# Reading a nanobody interface with a DUF5615 protein

The starting design is a 121-residue nanobody that sits against helices and neighbouring loops of its target, a DUF5615 domain-containing protein.

Target sequence: MELILDECIAESTRLVLKEAGFKIVNVEDILNSGIEDEKIFEYSANQKIPIITHDRGFGILYHFSKIKPPTIIILQVLSPHPEATNKLLIKFLTHFDLDKPQNYDKLIIISKTNIRIRSK

Starting nanobody: QVQLQESGGGLVQAGGSLRLSCAASRSISSFSFMNWYRQPPGMQRELVATIFSSGSTEYADSVKGRFTISRDRARNTVYLQMNSLKPEDTGVYYCNAFTFYRGSGYTEDYWGQGTQVTVSS

In silico complex, binder last:
């Protein structure tokens, strides 16, 4: 299973996801640096590859885009303390199978204390 | 039930070195990753270093180049080598082991009781 991570995702988060068996696709490897969120979103939707990001702008794209959205996981973390979020993210991914078709088009918001899942 | 026991803490002068050990009651190969955390006086616990089942390592920026996490699978022990210690490294150091089984909904999160490290100026 492939995941797109934005450039601001911590390296420890990348390593935890690799340990879980995900193939990480970095935004800068797909597209030139400075690529707009809309292009990343369109690539993700077309390739059916979920996005993990800190950027809440992907929530706006999820709700207002005319194309069928991909699954987007927004990590709402304060600054450089990703360790609690890493454990929450992994706990979520042990339950939530991203490979299942019914889980392809979800907006998932992970904060320090909770996880919210929305559908369009 | 898994037990993690830290040892090797103590009082050391700035610039000195300490090696912490974390002995596990279960094979450390069975964990997805193991961590060292620290809690400075009056502050929140913070991640210091991680070692993954692959052997990959990650460090907090504040300790990069000074601290090294390692393991000895035969002894079921994870180590933290701490060099060039500073007073701000003072705190209680905790060993942590985490595992998960993707698709099962099952995770395990074990903590040691901690060992005190005090760095005097």
């Amino acid at each position: 299973m492939e995941l797109i991570l934005d450039e601001c995702i911590a390296e420890s988060t990348r390593l935890v996801l690799k340990e879980a068996g995900f193939k990480i696709v970095n935004v800068e490897d797909i597209l030139n640096s400075g690529i707009e969120d809309e292009k990343i979103f369109e690539y993700s939707a077309n390739q059916k590859i979920p996005i993990i990001t800190h950027d809440r702008g992907f929530g706006i794209l999820y709700h207002f885009s005319k194309i069928k959205p991909p699954t987007i996981i927004i990590l709402q973390v304060l600054s450089p303390h990703p360790e609690a979020t890493n454990k929450l993210l992994i706990k979520f991914l042990t339950h939530f199978d991203l490979d299942k078709p019914q889980n392809y088009d979800k907006l998932i918001i992970i904060s320090k204390t909770n996880i919210r899942i929305r559908s369009k | 039930q898994v037990q993690l026991q830290e040892s090797g803490g103590g009082l050391v002068q700035a610039g000195g070195s300490l090696r912490l050990s974390c002995a596990a009651s279960r094979s450390i190969s069975s964990f997805s990753f193991m961590n060292w955390y620290r809690q400075p006086p009056g502050m929140q616990r913070e991640l210091v270093a991680t070692i993954f089942s692959s052997g990959s390592t990650e460090y907090a920026d504040s300790v990069k180049g000074r601290f090294t996490i390692s393991r000895d699978r035969a002894r079921n022990t994870v180590y933290l080598q701490m060099n060039s210690l500073k007073p701000e490294d003072t705190g209680v150091y905790y060993c942590n082991a985490f595992t998960f089984y993707r698709g099962s909904g099952y995770t395990e999160d074990y903590w040691g009781q901690g060992t005190q490290v005090t760095v005097s100026s």

Every structure and binding outcome here comes from computational prediction, with nothing measured. Residues are numbered sequentially along each chain, without an antibody numbering scheme.

All three binding loops take part. In CDR1, F33 rests on target V16, while CDR2 lies along the target helix bearing E11, L15, V16 and E19. CDR3 reaches from target A20 across to the stretch between K87 and D99. The binder's framework adds Y37 and L47, both against target E83.

Each trial edits the best design so far, called the baseline, and is compared with it.

## CDR2 and CDR3 across the helices

Problem: Trial 1 combines S56P + D109L. What do a proline in CDR2 and a leucine in CDR3 do?

Solution: Computed binding goes down sharply. Binder S56 only grazes target L15, but D109 forms a salt bridge with target K87, which leucine cannot supply. Proline may also strain CDR2. The variant has no reliable placement, and either edit could be responsible.

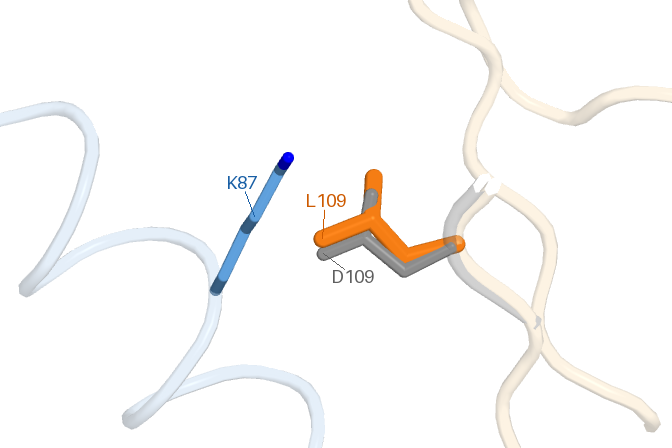
D109L beside target K87, with the old side chain gray, the new one orange and the target blue. In every panel, a dashed line is a polar contact in that particular model; the description keeps to bonds found in a majority of the models.

Problem: Trial 2 puts S53D + G105N into CDR2 and CDR3. How do these polar replacements fare?

Solution: The pair is predicted to bind far worse. Binder S53 hydrogen bonds to target E19, where aspartate would bring like charges together. The backbone of binder G105 bonds to target T94 and H95, possibly in a shape that favors glycine. Without a dependable new pose, both remain suspects.

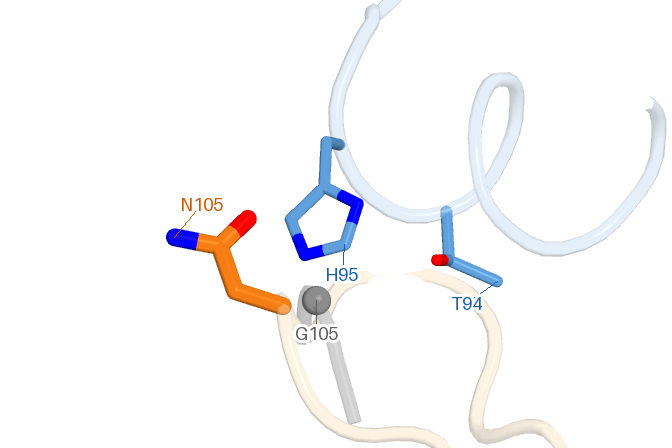
G105N shown with target T94 and H95.

Problem: What happens in trial 3, when CDR3 takes F100M + S104P?

Solution: The result is far inferior by the score. The ring of binder F100 lies among target E19, A20, I90 and T94, and flexible methionine may fill that space poorly. Binder S104 only brushes target T94, but proline would constrain the loop. The new contacts are uncertain, and the effects cannot be separated.

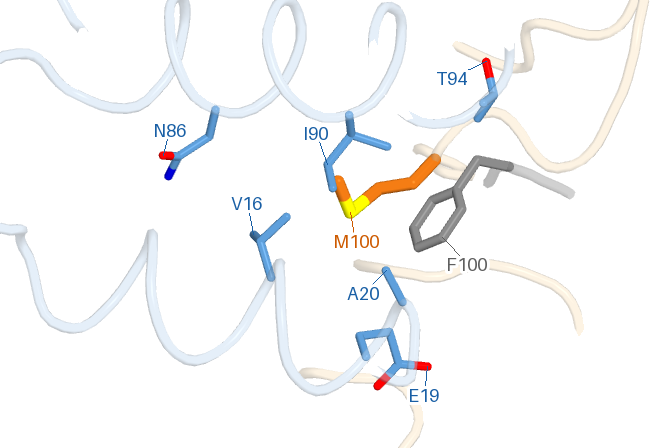
F100M among target V16, E19, A20, N86, I90 and T94.

Problem: Trial 4 makes F52L alone. How does a smaller hydrophobic residue compare in CDR2?

Solution: It is expected to hurt badly. Binder F52 covers target L15 and V16, whereas the leucine variant finds no convincing pose. Hydrophobicity alone seems insufficient, so the ring's size or flat shape probably matters.

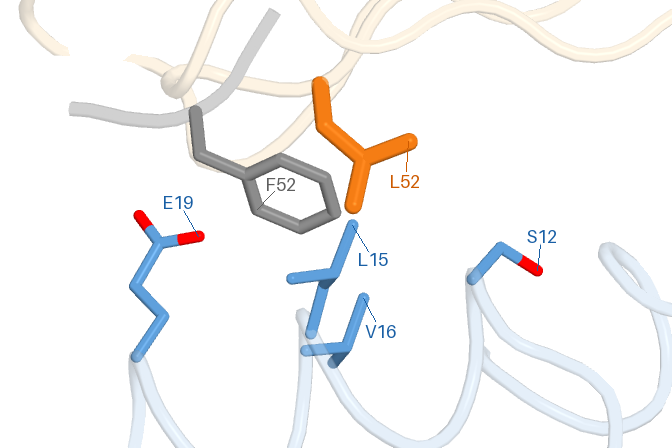
F52L with target S12, L15, V16 and E19.

Problem: What about a charge at that position, F52E, in trial 5?

Solution: Computed binding drops steeply. The new arrangement is unresolved, but in the old one glutamate would face the greasy target L15 and V16, with acidic E19 nearby. Burying a charge there is likely to be costly.

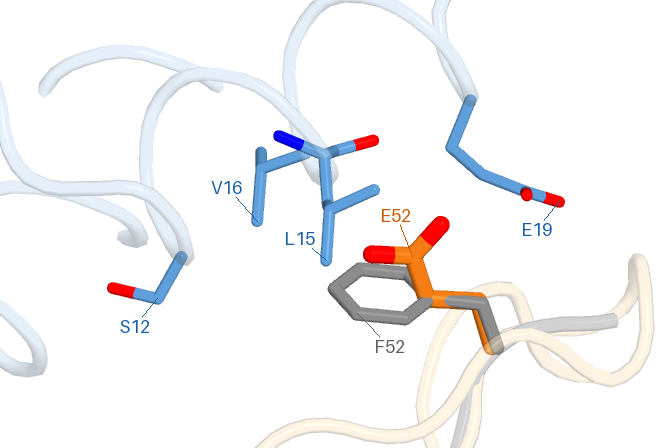
F52E with target S12, L15, V16 and E19.

Problem: Trial 6 trims a side chain and neutralizes another with S53G + D109N. What follows?

Solution: This variant is predicted to bind much worse. Glycine lacks the hydroxyl that bonds to target E19, and asparagine lacks the charge that pairs with target K87. Either loss might explain why the nanobody can no longer be placed reliably.

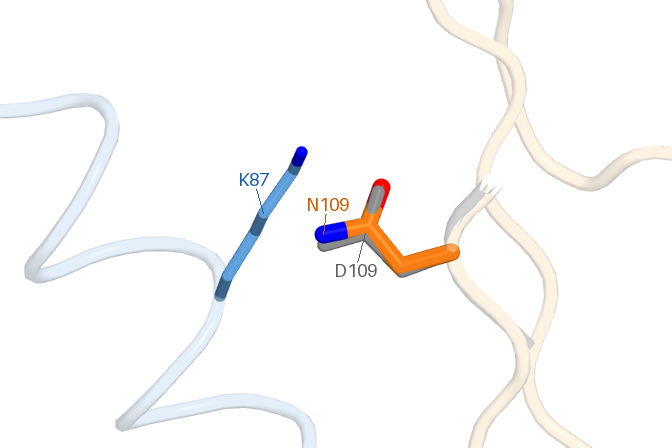
D109N next to target K87.

Problem: Trial 7 adds a hydroxyl to a CDR3 ring through F98Y. What is the effect?

Solution: Computed binding stays about level, and the edit is not kept. Binder F98 leans on target K87. With Y98, the nanobody sits differently: the tyrosine hydrogen bonds to target D55 and the R56 backbone, and lies against R56 and G57. Similar outcomes can hide different interfaces.

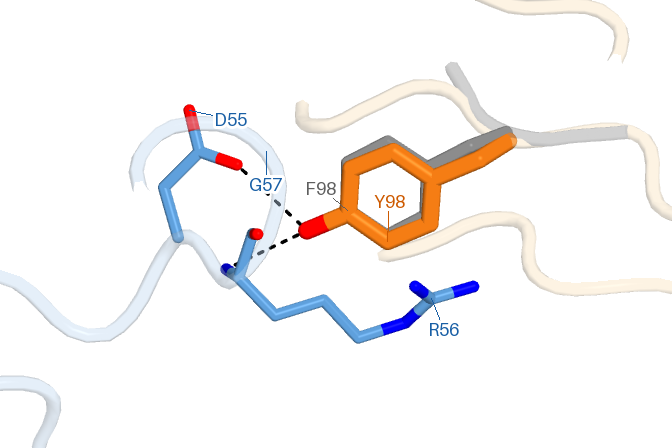
F98Y with target D55, R56 and G57.

Problem: How does a positive charge in CDR2, S53K, perform in trial 8?

Solution: It is far inferior by the score. Lysine might seem a natural partner for target E19, yet no trustworthy pose emerges. Serine's short hydrogen-bonding side chain probably fits a gap that long lysine does not.

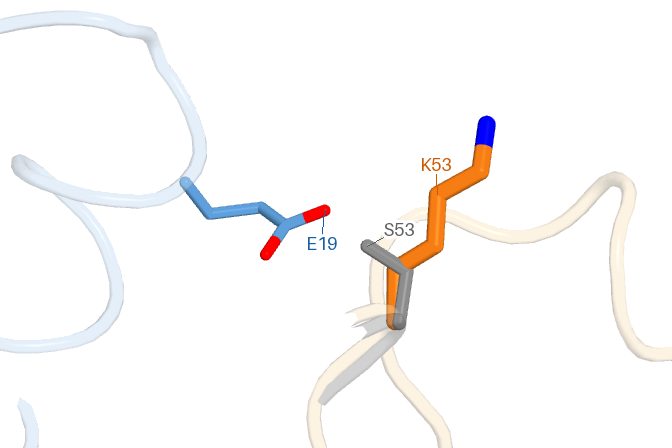
S53K beside target E19.

Problem: Trial 9 gives a CDR3 glycine a ring with G105H. Does it help or hurt?

Solution: It is expected to hurt greatly. Binder G105 meets target T94 and H95 through its backbone, while the histidine variant has no well-defined position. Because this edit stands alone, it suggests that glycine's smallness or flexibility enables that close approach.

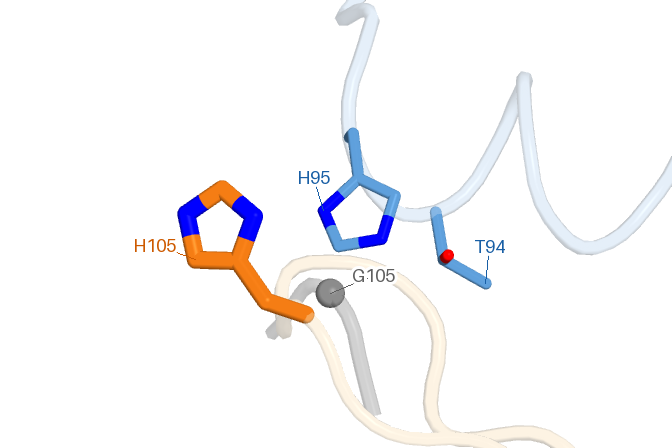
G105H alongside target T94 and H95.

Problem: Trial 10 shrinks one side chain and enlarges another with F52L + D109W. How does the trade work out?

Solution: Computed binding falls a long way. The binder gives up both its ring on target L15 and V16 and its salt bridge to target K87, with no clear pose to replace them. F52L is damaging by itself, so tryptophan's share is unknown.

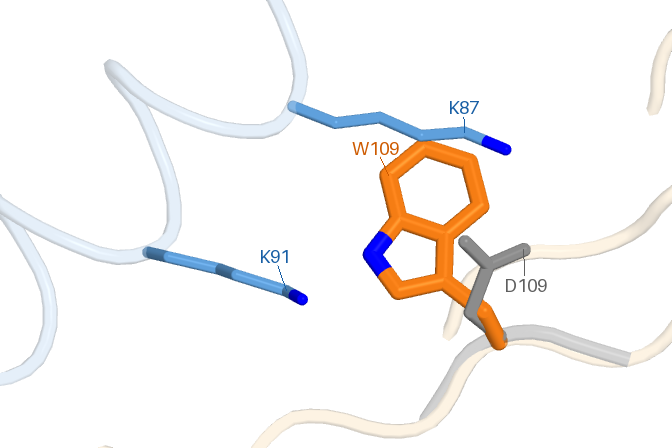
D109W near target K87 and K91.

## The end of CDR2 and the flanks of CDR3

Problem: Trial 11 applies E58Y + Y106E, still to the starting design. What does exchanging an acid and a ring between loops do?

Solution: The variant is predicted to bind worse. Binder E58 touches target E11 and L15, placing acid close to acid, while Y106 only skims target T94. The new pose is too uncertain for contacts to explain the result.

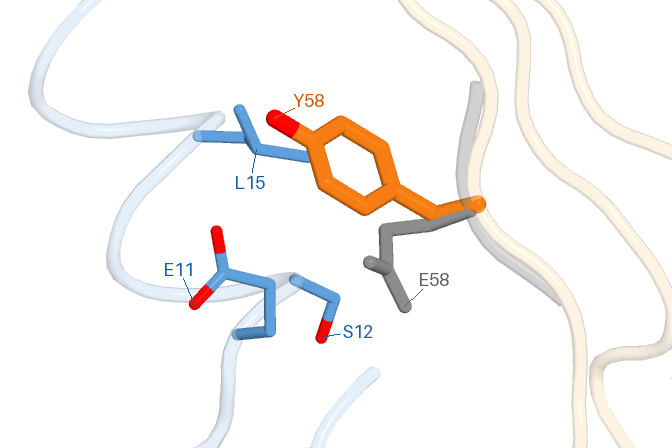
E58Y overlaid on the earlier pose, with target E11, S12 and L15.

Problem: And what does E58Y do by itself, in trial 12?

Solution: It is predicted to bind far better and becomes the baseline. Y58 lies against target S12 and L15, plausibly replacing repulsion from target E11 with useful packing. Elsewhere, binder F52 gains contact with target E19, and binder Y37 loses its contact with target E83. The comparison implicates Y106E in trial 11, although that position makes so little contact.

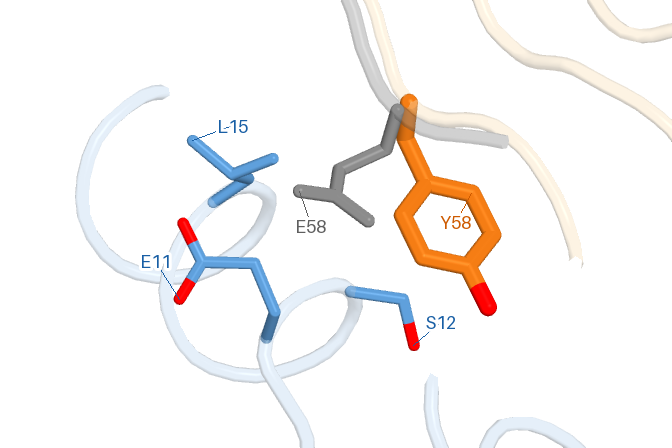
E58Y with target E11, S12 and L15.

Problem: Trial 13 tries F98Y on the baseline that now carries Y58. How does it fare here?

Solution: It is much inferior by the score. The nanobody again shifts, trading F98's contact with target K87 for Y98 packing against target R56 and bonding to its backbone. Perhaps the shifted pose forfeits the benefit of Y58. An edit's effect depends on the design that receives it.

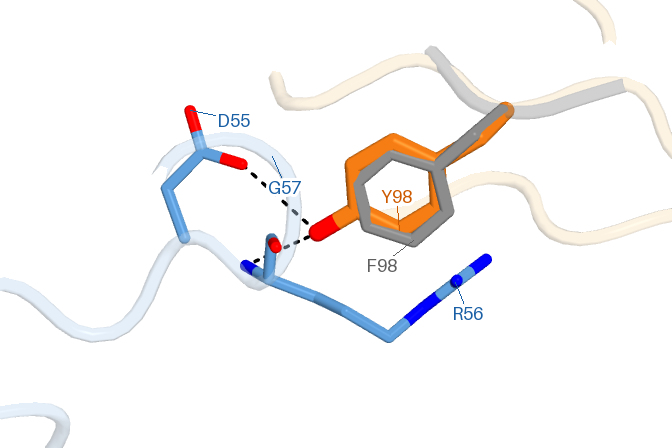
F98Y shown against target D55, R56 and G57.

Problem: Trial 14 edits CDR1 and CDR2 with N35R + Y58L. Which way does computed binding move?

Solution: It goes up, and both edits enter the baseline. L58 packs against target E11, S12 and L15, so this position apparently needs no ring. Binder N35 hardly reaches target K87, and R35 makes no consistent target contact.

Other contacts rearrange. Binder S32 meets target E19, binder F33 moves from target V16 to I90, and binder Y37 hydrogen bonds to target E83. Binder F52 leaves target E19, and binder N96 loses its hydrogen bond to target K87. Neither edit is tested alone, so the gain belongs to the pair.

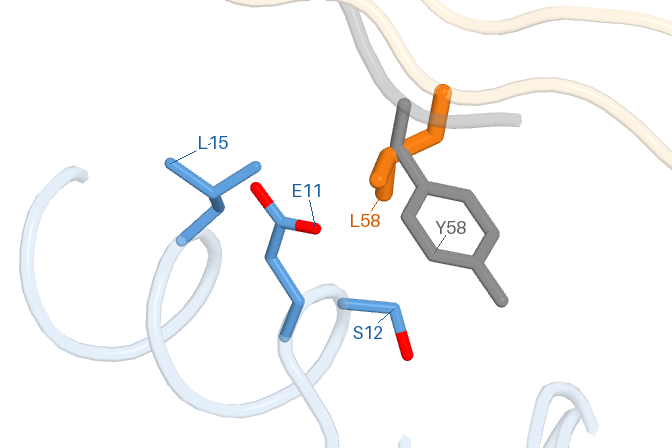
Y58L with target E11, S12 and L15.

## Around target E19 and the adjoining loop

Problem: Trial 15 places proline in CDR2 with S53P. How does the baseline with R35 and L58 respond?

Solution: The edit is expected to hurt severely and is dropped. Binder S53 now bonds to target E19 through both side chain and backbone. Proline has neither a hydroxyl nor a backbone NH to donate, which probably explains why the variant lacks a settled pose.

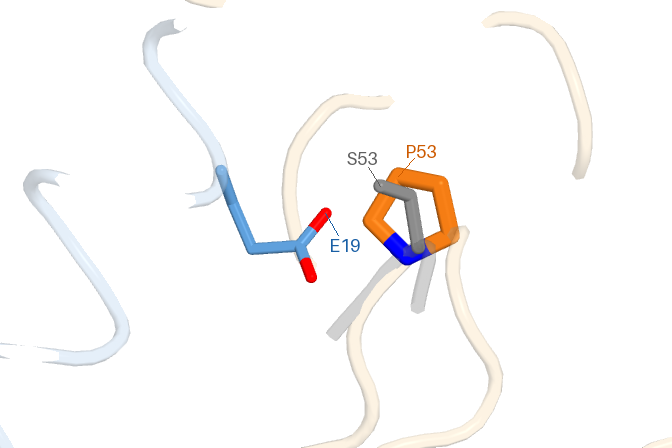
S53P next to target E19.

Problem: Trial 16 makes R102V in CDR3. What comes of a short, branched hydrophobic side chain here?

Solution: The design is predicted to bind far worse, so the baseline stands. Binder R102 hydrogen bonds to the backbone of target A20 and G21, rests on target F22 and forms a salt bridge with target D99. The variant's placement is uncertain, likely because valine lacks the reach, donors and charge for this role.

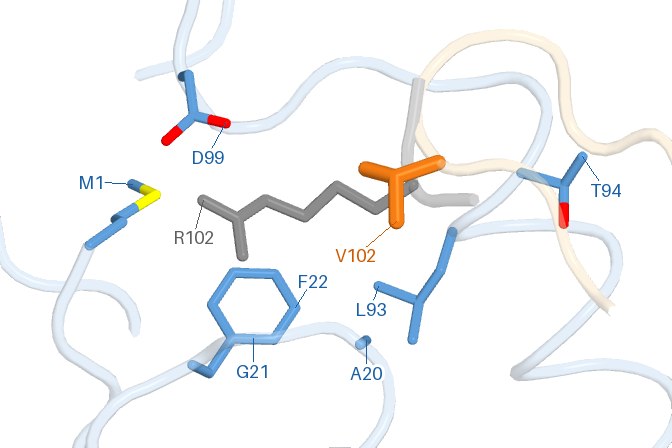
R102V with target residues including A20, G21, F22 and D99.

## The whole interface

The best design comes from trial 14. It carries N35R + E58L relative to the start and is predicted to bind far better, with a confidently modelled interface.

Final nanobody: QVQLQESGGGLVQAGGSLRLSCAASRSISSFSFMRWYRQPPGMQRELVATIFSSGSTLYADSVKGRFTISRDRARNTVYLQMNSLKPEDTGVYYCNAFTFYRGSGYTEDYWGQGTQVTVSS

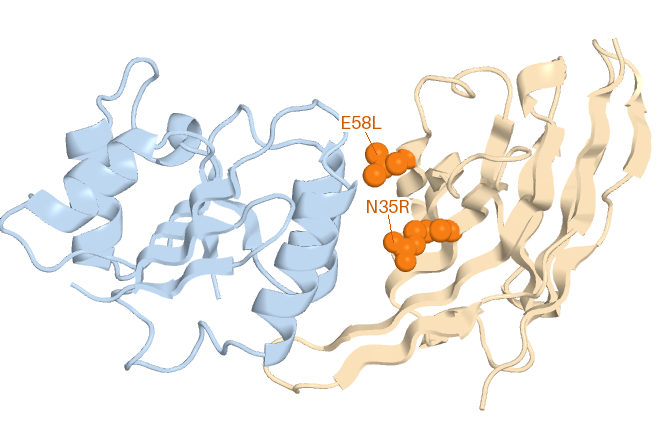
The final complex, with the target pale blue, the binder pale orange and the side chains changed by N35R + E58L as orange spheres.

Along the target helix from E11 to A20, the predictions favor an uncharged packing residue at binder position 58: tyrosine, or leucine together with R35. They favor keeping phenylalanine at binder position 52 over target L15 and V16, and a small hydrogen-bond donor, serine, at position 53 beside target E19.

In CDR3, they favor arginine at 102 reaching target D99 and glycine at 105 pairing with the backbone of target T94. Phenylalanine at 98 retains the pose and joins binder F33 and F100 around target I90. Keeping binder F100, Y106 and D109 is prudent, though they change only in paired edits.

The predictions disfavor an acid facing target E11, leucine or glutamate in place of binder F52, lysine or proline at 53, tyrosine at 98, valine at 102 and bulk at 105. Overall, they favor hydrophobic cover on the target's helices, bordered by closely fitted hydrogen bonds and a salt bridge.